Designing a minibinder for an actinomycete oxidase-like protein

The target is a pyridoxamine 5'-phosphate oxidase N-terminal domain-containing protein from Actinomycetes.

Target sequence: MLEISQANVDFFAEVMPIVIGTKRRNGVVKMDPVWYKYRDGHFWLNTFRGARWLEHLERDQQASLLLIDPKDMTRTVHIEARLVGTTTEGAQEHLSELDERYQMGAHEHLEDQVRVKVQLEPLNVRSTLDWLAENAGKWNTSADQ

Starting binder, 78 residues: SIYTQAETARLLRALSRKLGRIAAANDDDEDDAGTSLRDRANELAEHFLVILWTRYRYAKSRGREDEFLDAVLALLSQ

Predicted complex (target, then binder):
Amino acid sequence: MLEISQANVDFFAEVMPIVIGTKRRNGVVKMDPVWYKYRDGHFWLNTFRGARWLEHLERDQQASLLLIDPKDMTRTVHIEARLVGTTTEGAQEHLSELDERYQMGAHEHLEDQVRVKVQLEPLNVRSTLDWLAENAGKWNTSADQ
Amino acid sequence: SIYTQAETARLLRALSRKLGRIAAANDDDEDDAGTSLRDRANELAEHFLVILWTRYRYAKSRGREDEFLDAVLALLSQ
């Protein structure tokens, strides 16, 4: 079981975009900025059936995730993740939760579009956050000079 | 701000859709063979919304959200 430090867990709860990397059939990585919610040890994403990054992910179940705080880019977390599963059940409700989290009103309902919840399990977390938390006094003093 | 939260969301979503359509027209990714132009545009629009939201939040944190939204409105007129 992967242990994730509280500094990283607290960071995942902050509202920012996440970049998901998935592999095309030719092996080249496609990187896509998306929205997410971290809950119960998993990253929950939302898309629609037919989105290309979802098709890539369903093929090999591998994702790379990157969080960079746009207000302080030294706060960066790299995550290797696997696809646990996808479902349409509750996917519209989950989309509404993301709209609320990011304060952007409701997504337009598109006829024929099927929303999909995407559950990702983190397998590895590499970040600067524990070091920054342990060294905040030294770092902040140096940056202010 | 002279823009309400609802007006902000509407403007960012409108520009994201416009950008998604433009980008989809130039997208020749091999993996999207058989994917409709509409689906490609919609996926790109969702990604552009994430980018525009991020830019908006940064502008707002510096008190410049109205300047940013004025620019968004101008781009929607093109």

The target's site includes a basic region (R24, R25, K30, R52, R59) and a nonpolar surface (P17, P33, W35, F48, M104). The binder meets it with two helices and their connecting loop. Every structure and binding outcome here is computed, not measured. Each trial mutates the baseline, the best binder so far.

1. Q: If you try D31→L, E43→Q and I51→L, what do you expect for binding? A: A large predicted decline. In the binder's loop, L31 gives up salt bridges to target R25 and R59. On helix 2, Q43 loses those to target K30 and R52, while L51 still touches target P33. Removing acids from the basic region is the likely cost.

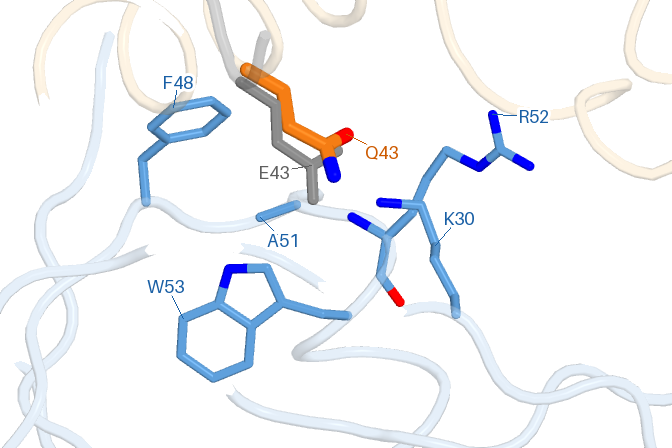
E43→Q, with the old side chain gray, the new one orange, and target K30, F48, A51, R52 and W53 blue. Here and below, any dashes link polar atoms that lie close in one sampled model; the text follows the consensus of the predictions, so the two can differ.

2. Q: How does predicted affinity change with A9→L and D31→E? A: It falls. Binder E31 still pairs with target R59 but loses the R25 salt bridge and H56 hydrogen bond. On helix 1, L9 reaches target G105, but neighboring L12 and R13 let go of target M104 and D99, respectively. Either larger side chain may disturb the fit.

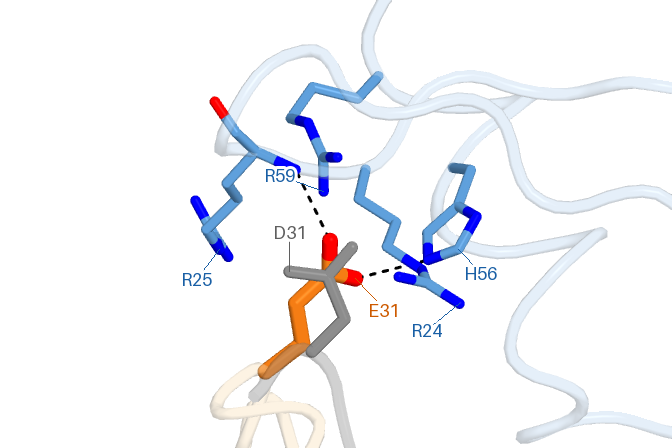
D31→E beside target R24, R25, H56 and R59.

3. Q: Do D29→E and L49→H leave predicted affinity intact? A: No, it drops. Loop residue E29 loses the salt bridge to target R24, suggesting that charge alone is not enough. On helix 2, H49 keeps target W35 and adds M104, while helix 1 sheds contacts.

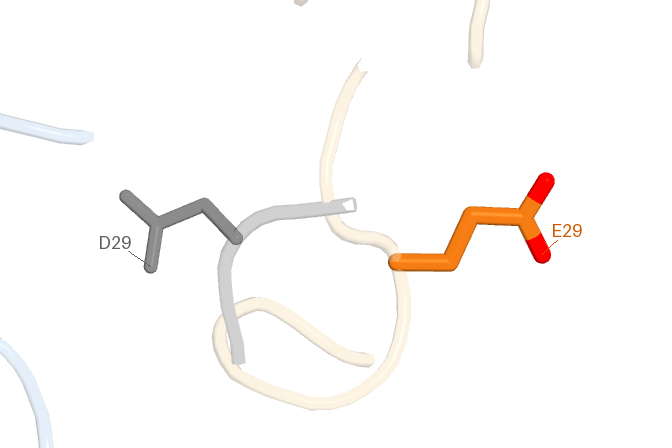
D29→E, with the old binder laid onto the new pose and no target residue near enough to draw.

4. Q: What would you anticipate from R13→Y and E43→H? A: A large decline in predicted binding. In the baseline, R13 on helix 1 pairs with target D99, and E43 with target K30 and R52. Both charges go, but the mutant cannot be placed reliably, so its contacts are unknown.

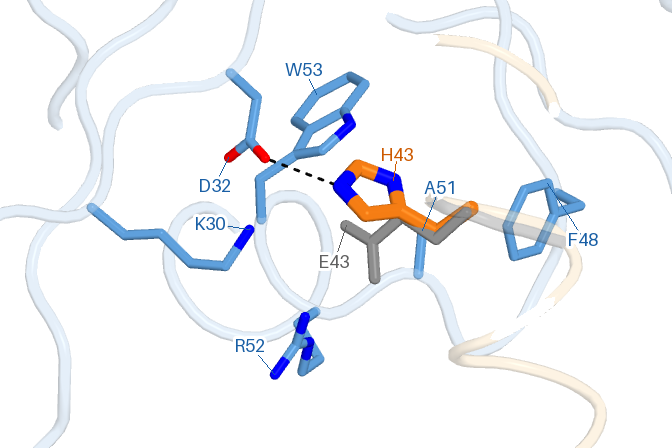
E43→H with target K30, D32, F48, R52 and W53.

5. Q: What happens to predicted affinity with R13→Y and E43→K? A: It falls sharply. Binder K43 would put a positive charge where glutamate pairs with target K30 and R52. Repulsion is plausible, but the pose is again uncertain, and R13→Y may contribute.

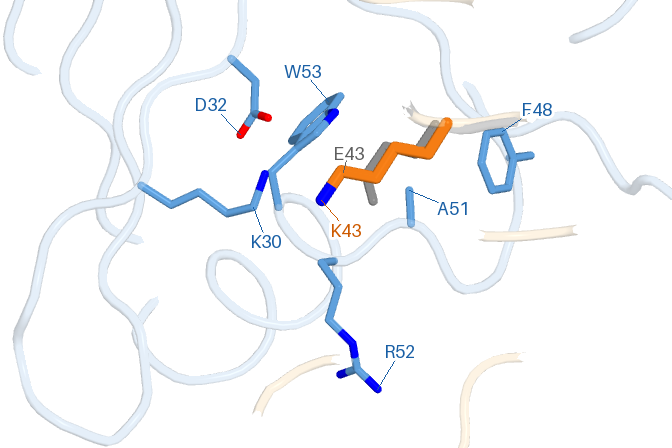
E43→K with target K30, D32, F48, R52 and W53.

6. Q: Is predicted affinity unchanged by N42→D and H47→N? A: No, it increases, and both helix 2 mutations enter the baseline. D42 stays against target F48 and adds a hydrogen bond to target Q113. N47 trades a hydrogen bond with target D32 for one with the backbone of target P33. Either new bond could explain the gain.

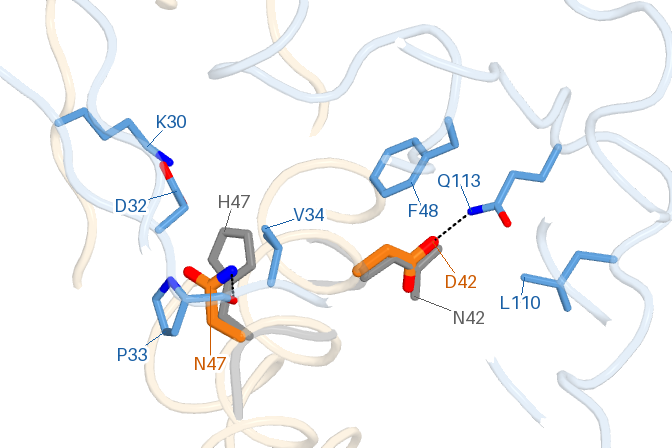
H47→N and N42→D among target D32, P33, F48 and Q113.

7. Q: If you try T35→N and D39→I, what do you expect? A: Essentially no change in predicted binding, so the baseline stays. Loop residue N35 only grazes target R52, where threonine rests against it, and binder position 39 shifts from target F48 to G50. The original contacts appear dispensable.

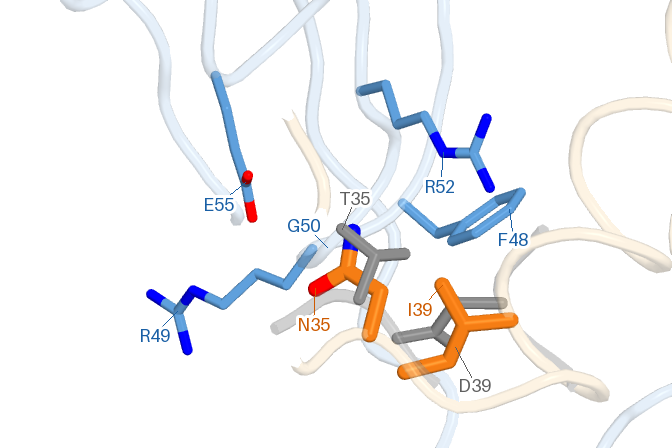
T35→N and D39→I near target F48, G50, R52 and E55.

8. Q: How does predicted affinity respond to D39→S and E43→R? A: It falls steeply. Binder S39 leaves target F48, while R43 loses glutamate's salt bridges and sits near the like charge of target R52. Since position 39 tolerates a change in trial 7, the charge reversal is the likelier cause.

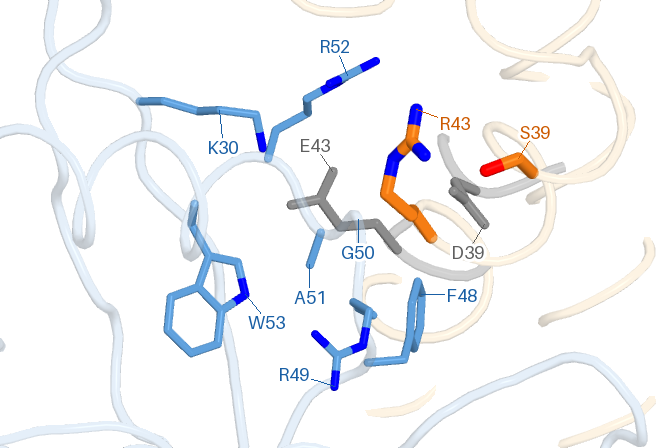
E43→R and D39→S near target K30, F48, A51 and R52.

9. Q: Do A9→V and D32→P leave predicted affinity intact? A: Yes, though neither is carried forward. Binder V9 touches target M104 as alanine does. In the loop, P32 loses contact with target R52 and H56, but removing an acid near target E55 may compensate.

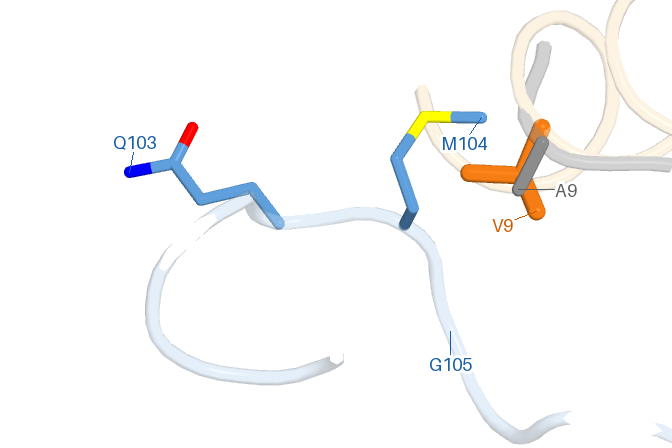
A9→V beside target Q103, M104 and G105.

10. Q: What would you anticipate from R13→K, R38→L and D42→H? A: About the same predicted binding, and the baseline stands. Binder K13 and L38 lose salt bridges to target D99 and D112, respectively, though K13 still hydrogen-bonds to the target's backbone. Binder H42 swaps the bond to target Q113 for contact with L110, possibly offsetting the losses.

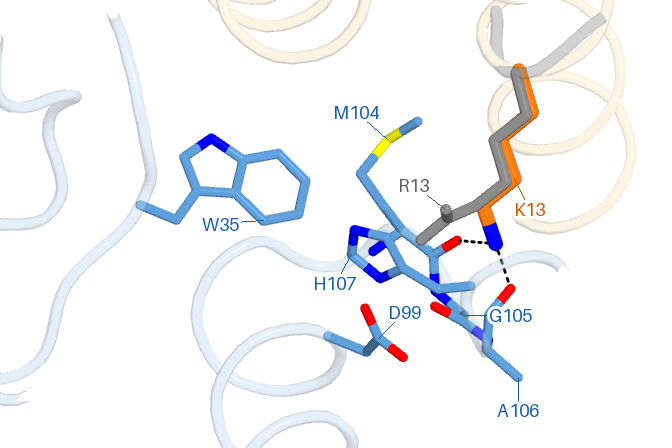
R13→K with target D99, M104, G105, A106 and H107.

11. Q: How does predicted affinity change with D32→H, L44→Y and T54→Y? A: It falls. Binder H32 gains a hydrogen bond to target E55, Y44 remains at the fringe of target R52, and Y54 keeps target P70. These contacts do not explain the drop, though elsewhere binder R13 and W53 lose packing against target M104 and M16, respectively.

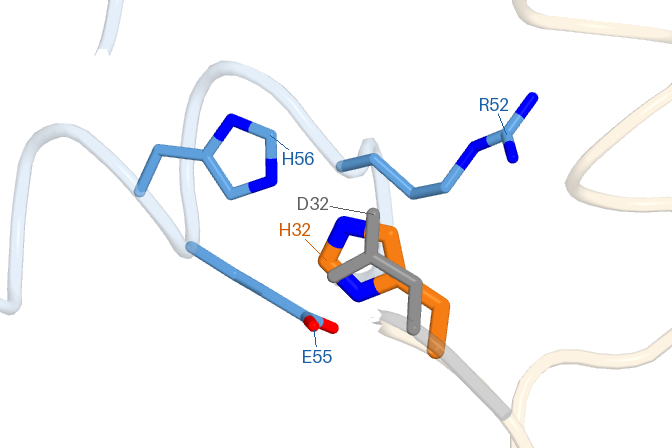
D32→H beside target R52, E55 and H56.

12. Q: Is predicted affinity preserved with A9→T, D39→P and E43→G? A: No, it drops. Binder T9 adds a hydrogen bond to the backbone of target G105, but P39 and G43 only skim target F48, and glutamate's salt bridges vanish. Proline and glycine may also destabilize helix 2.

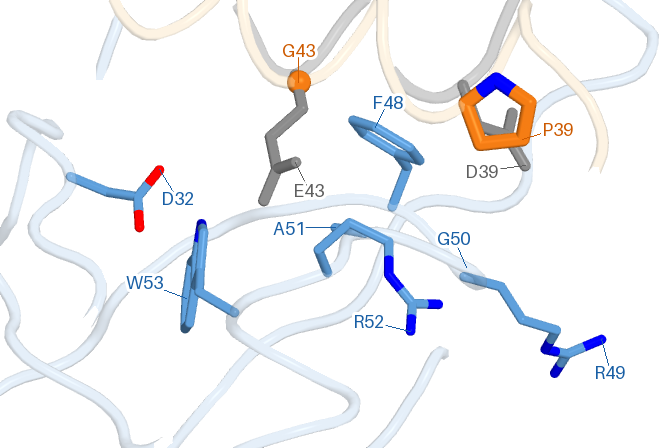
E43→G and D39→P near target F48, G50, R52 and W53.

13. Q: If you try R13→H, D32→Q and L49→Y, what do you expect? A: Essentially unchanged predicted binding, so none is kept. Binder H13 retains only target H107, and Q32 makes no lasting contact. Binder Y49 extends from target W35 to M104 and H107, so its ring may make up for the lost arginine.

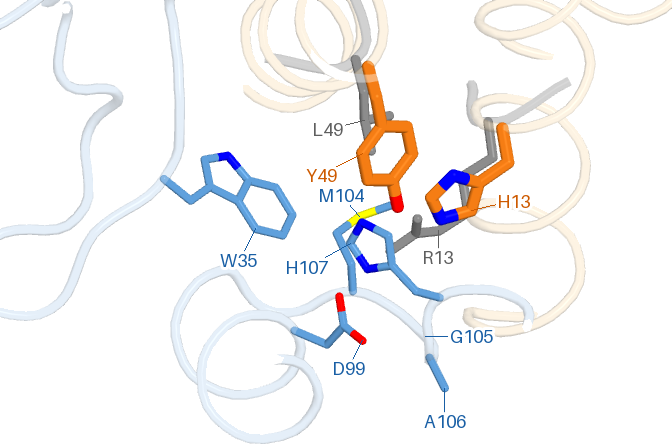
R13→H and L49→Y among target W35, D99, M104 and H107.

14. Q: What happens to predicted affinity with R40→Q and E43→K? A: It falls sharply. On helix 2, Q40 loses contact with target R52. K43 finds the backbone of target G50 but forfeits the salt bridges and the backbone hydrogen bonds to target R52 and W53. This pocket again appears to prefer an acid.

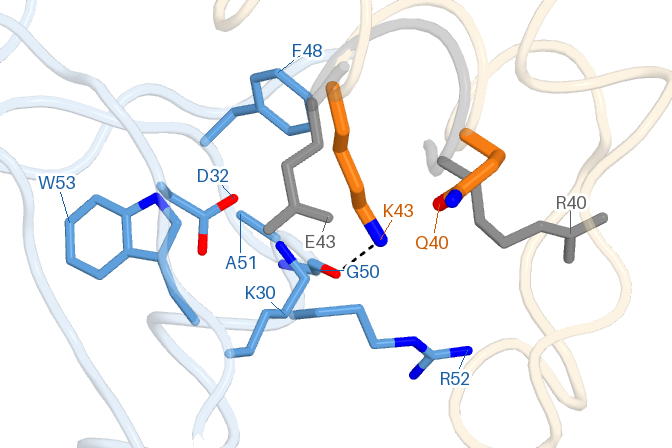
E43→K and R40→Q near target K30, G50, R52 and W53.

15. Q: Do R55→M, R57→Q and Y58→V leave predicted affinity as it is? A: No, it increases, and all three join the baseline. Farther along helix 2, Q57 removes a positive charge near target K71, and V58 settles against target P70, where tyrosine has no stable contact. Binder S61 now meets target K71, while position 55 stays off the interface. Less repulsion and a closer fit may both help.

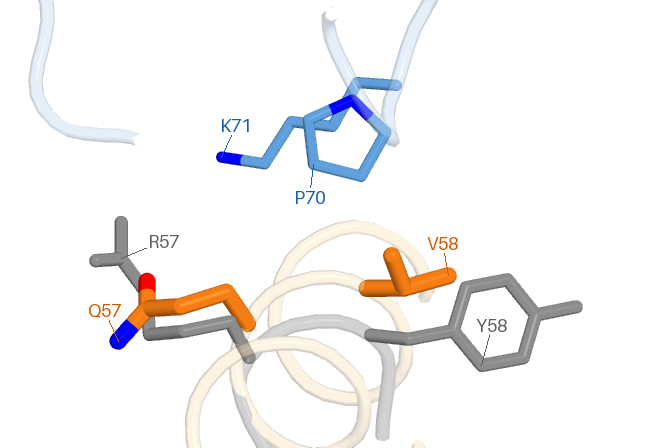
R57→Q and Y58→V beside target P70 and K71.

16. Q: What would you anticipate from L12→H and Q57→M? A: A large decline in predicted binding. On helix 1, H12 loses leucine's contact with target M104, whereas binder M57, like glutamine, just brushes target K71. Binder E43 also loses its salt bridge to target R52. The polar histidine is the likelier cause, though it is not tested alone.

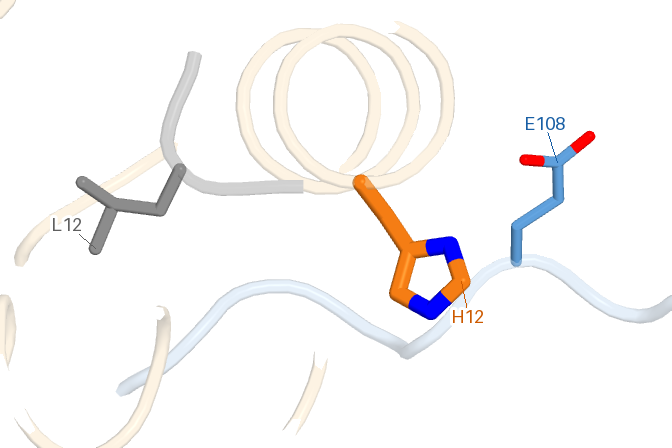
L12→H near target E108, with the old binder laid onto the new pose.

The best design comes from trial 15 and carries N42→D, H47→N, R55→M, R57→Q and Y58→V. Its predicted binding is far better than the start's, and its interface is modelled with confidence.

Final sequence: SIYTQAETARLLRALSRKLGRIAAANDDDEDDAGTSLRDRADELAENFLVILWTMYQVAKSRGREDEFLDAVLALLSQ

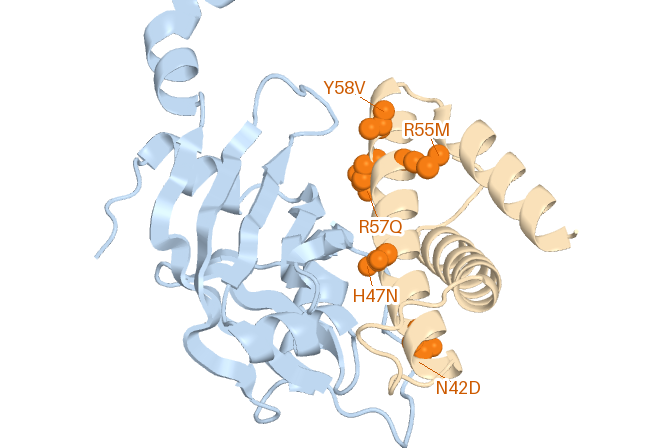
The final complex, with the target pale blue, the binder pale orange and the mutated side chains as orange spheres.

What does this target want from a binder? The predictions favor acids facing its basic region. Binder E43 has the strongest support: it pairs with target K30 and R52, and every trial replacing it fares worse, though always alongside other mutations. At loop positions 29 and 31, aspartate appears preferable to glutamate.

The favored designs cover the nonpolar surface with binder L12 against target M104, and L49, V50 and W53 around target W35, although V50 and W53 are never varied. They combine small polar side chains at binder positions 42 and 47 with a neutral residue at 57 and a compact nonpolar one at 58. Binder positions 13, 32 and 39 tolerate some substitutions.

The predictions argue against a positive charge at binder position 43 or near target K71, against histidine in place of binder L12, and against stripping the acids that meet target R24, R25 and R59.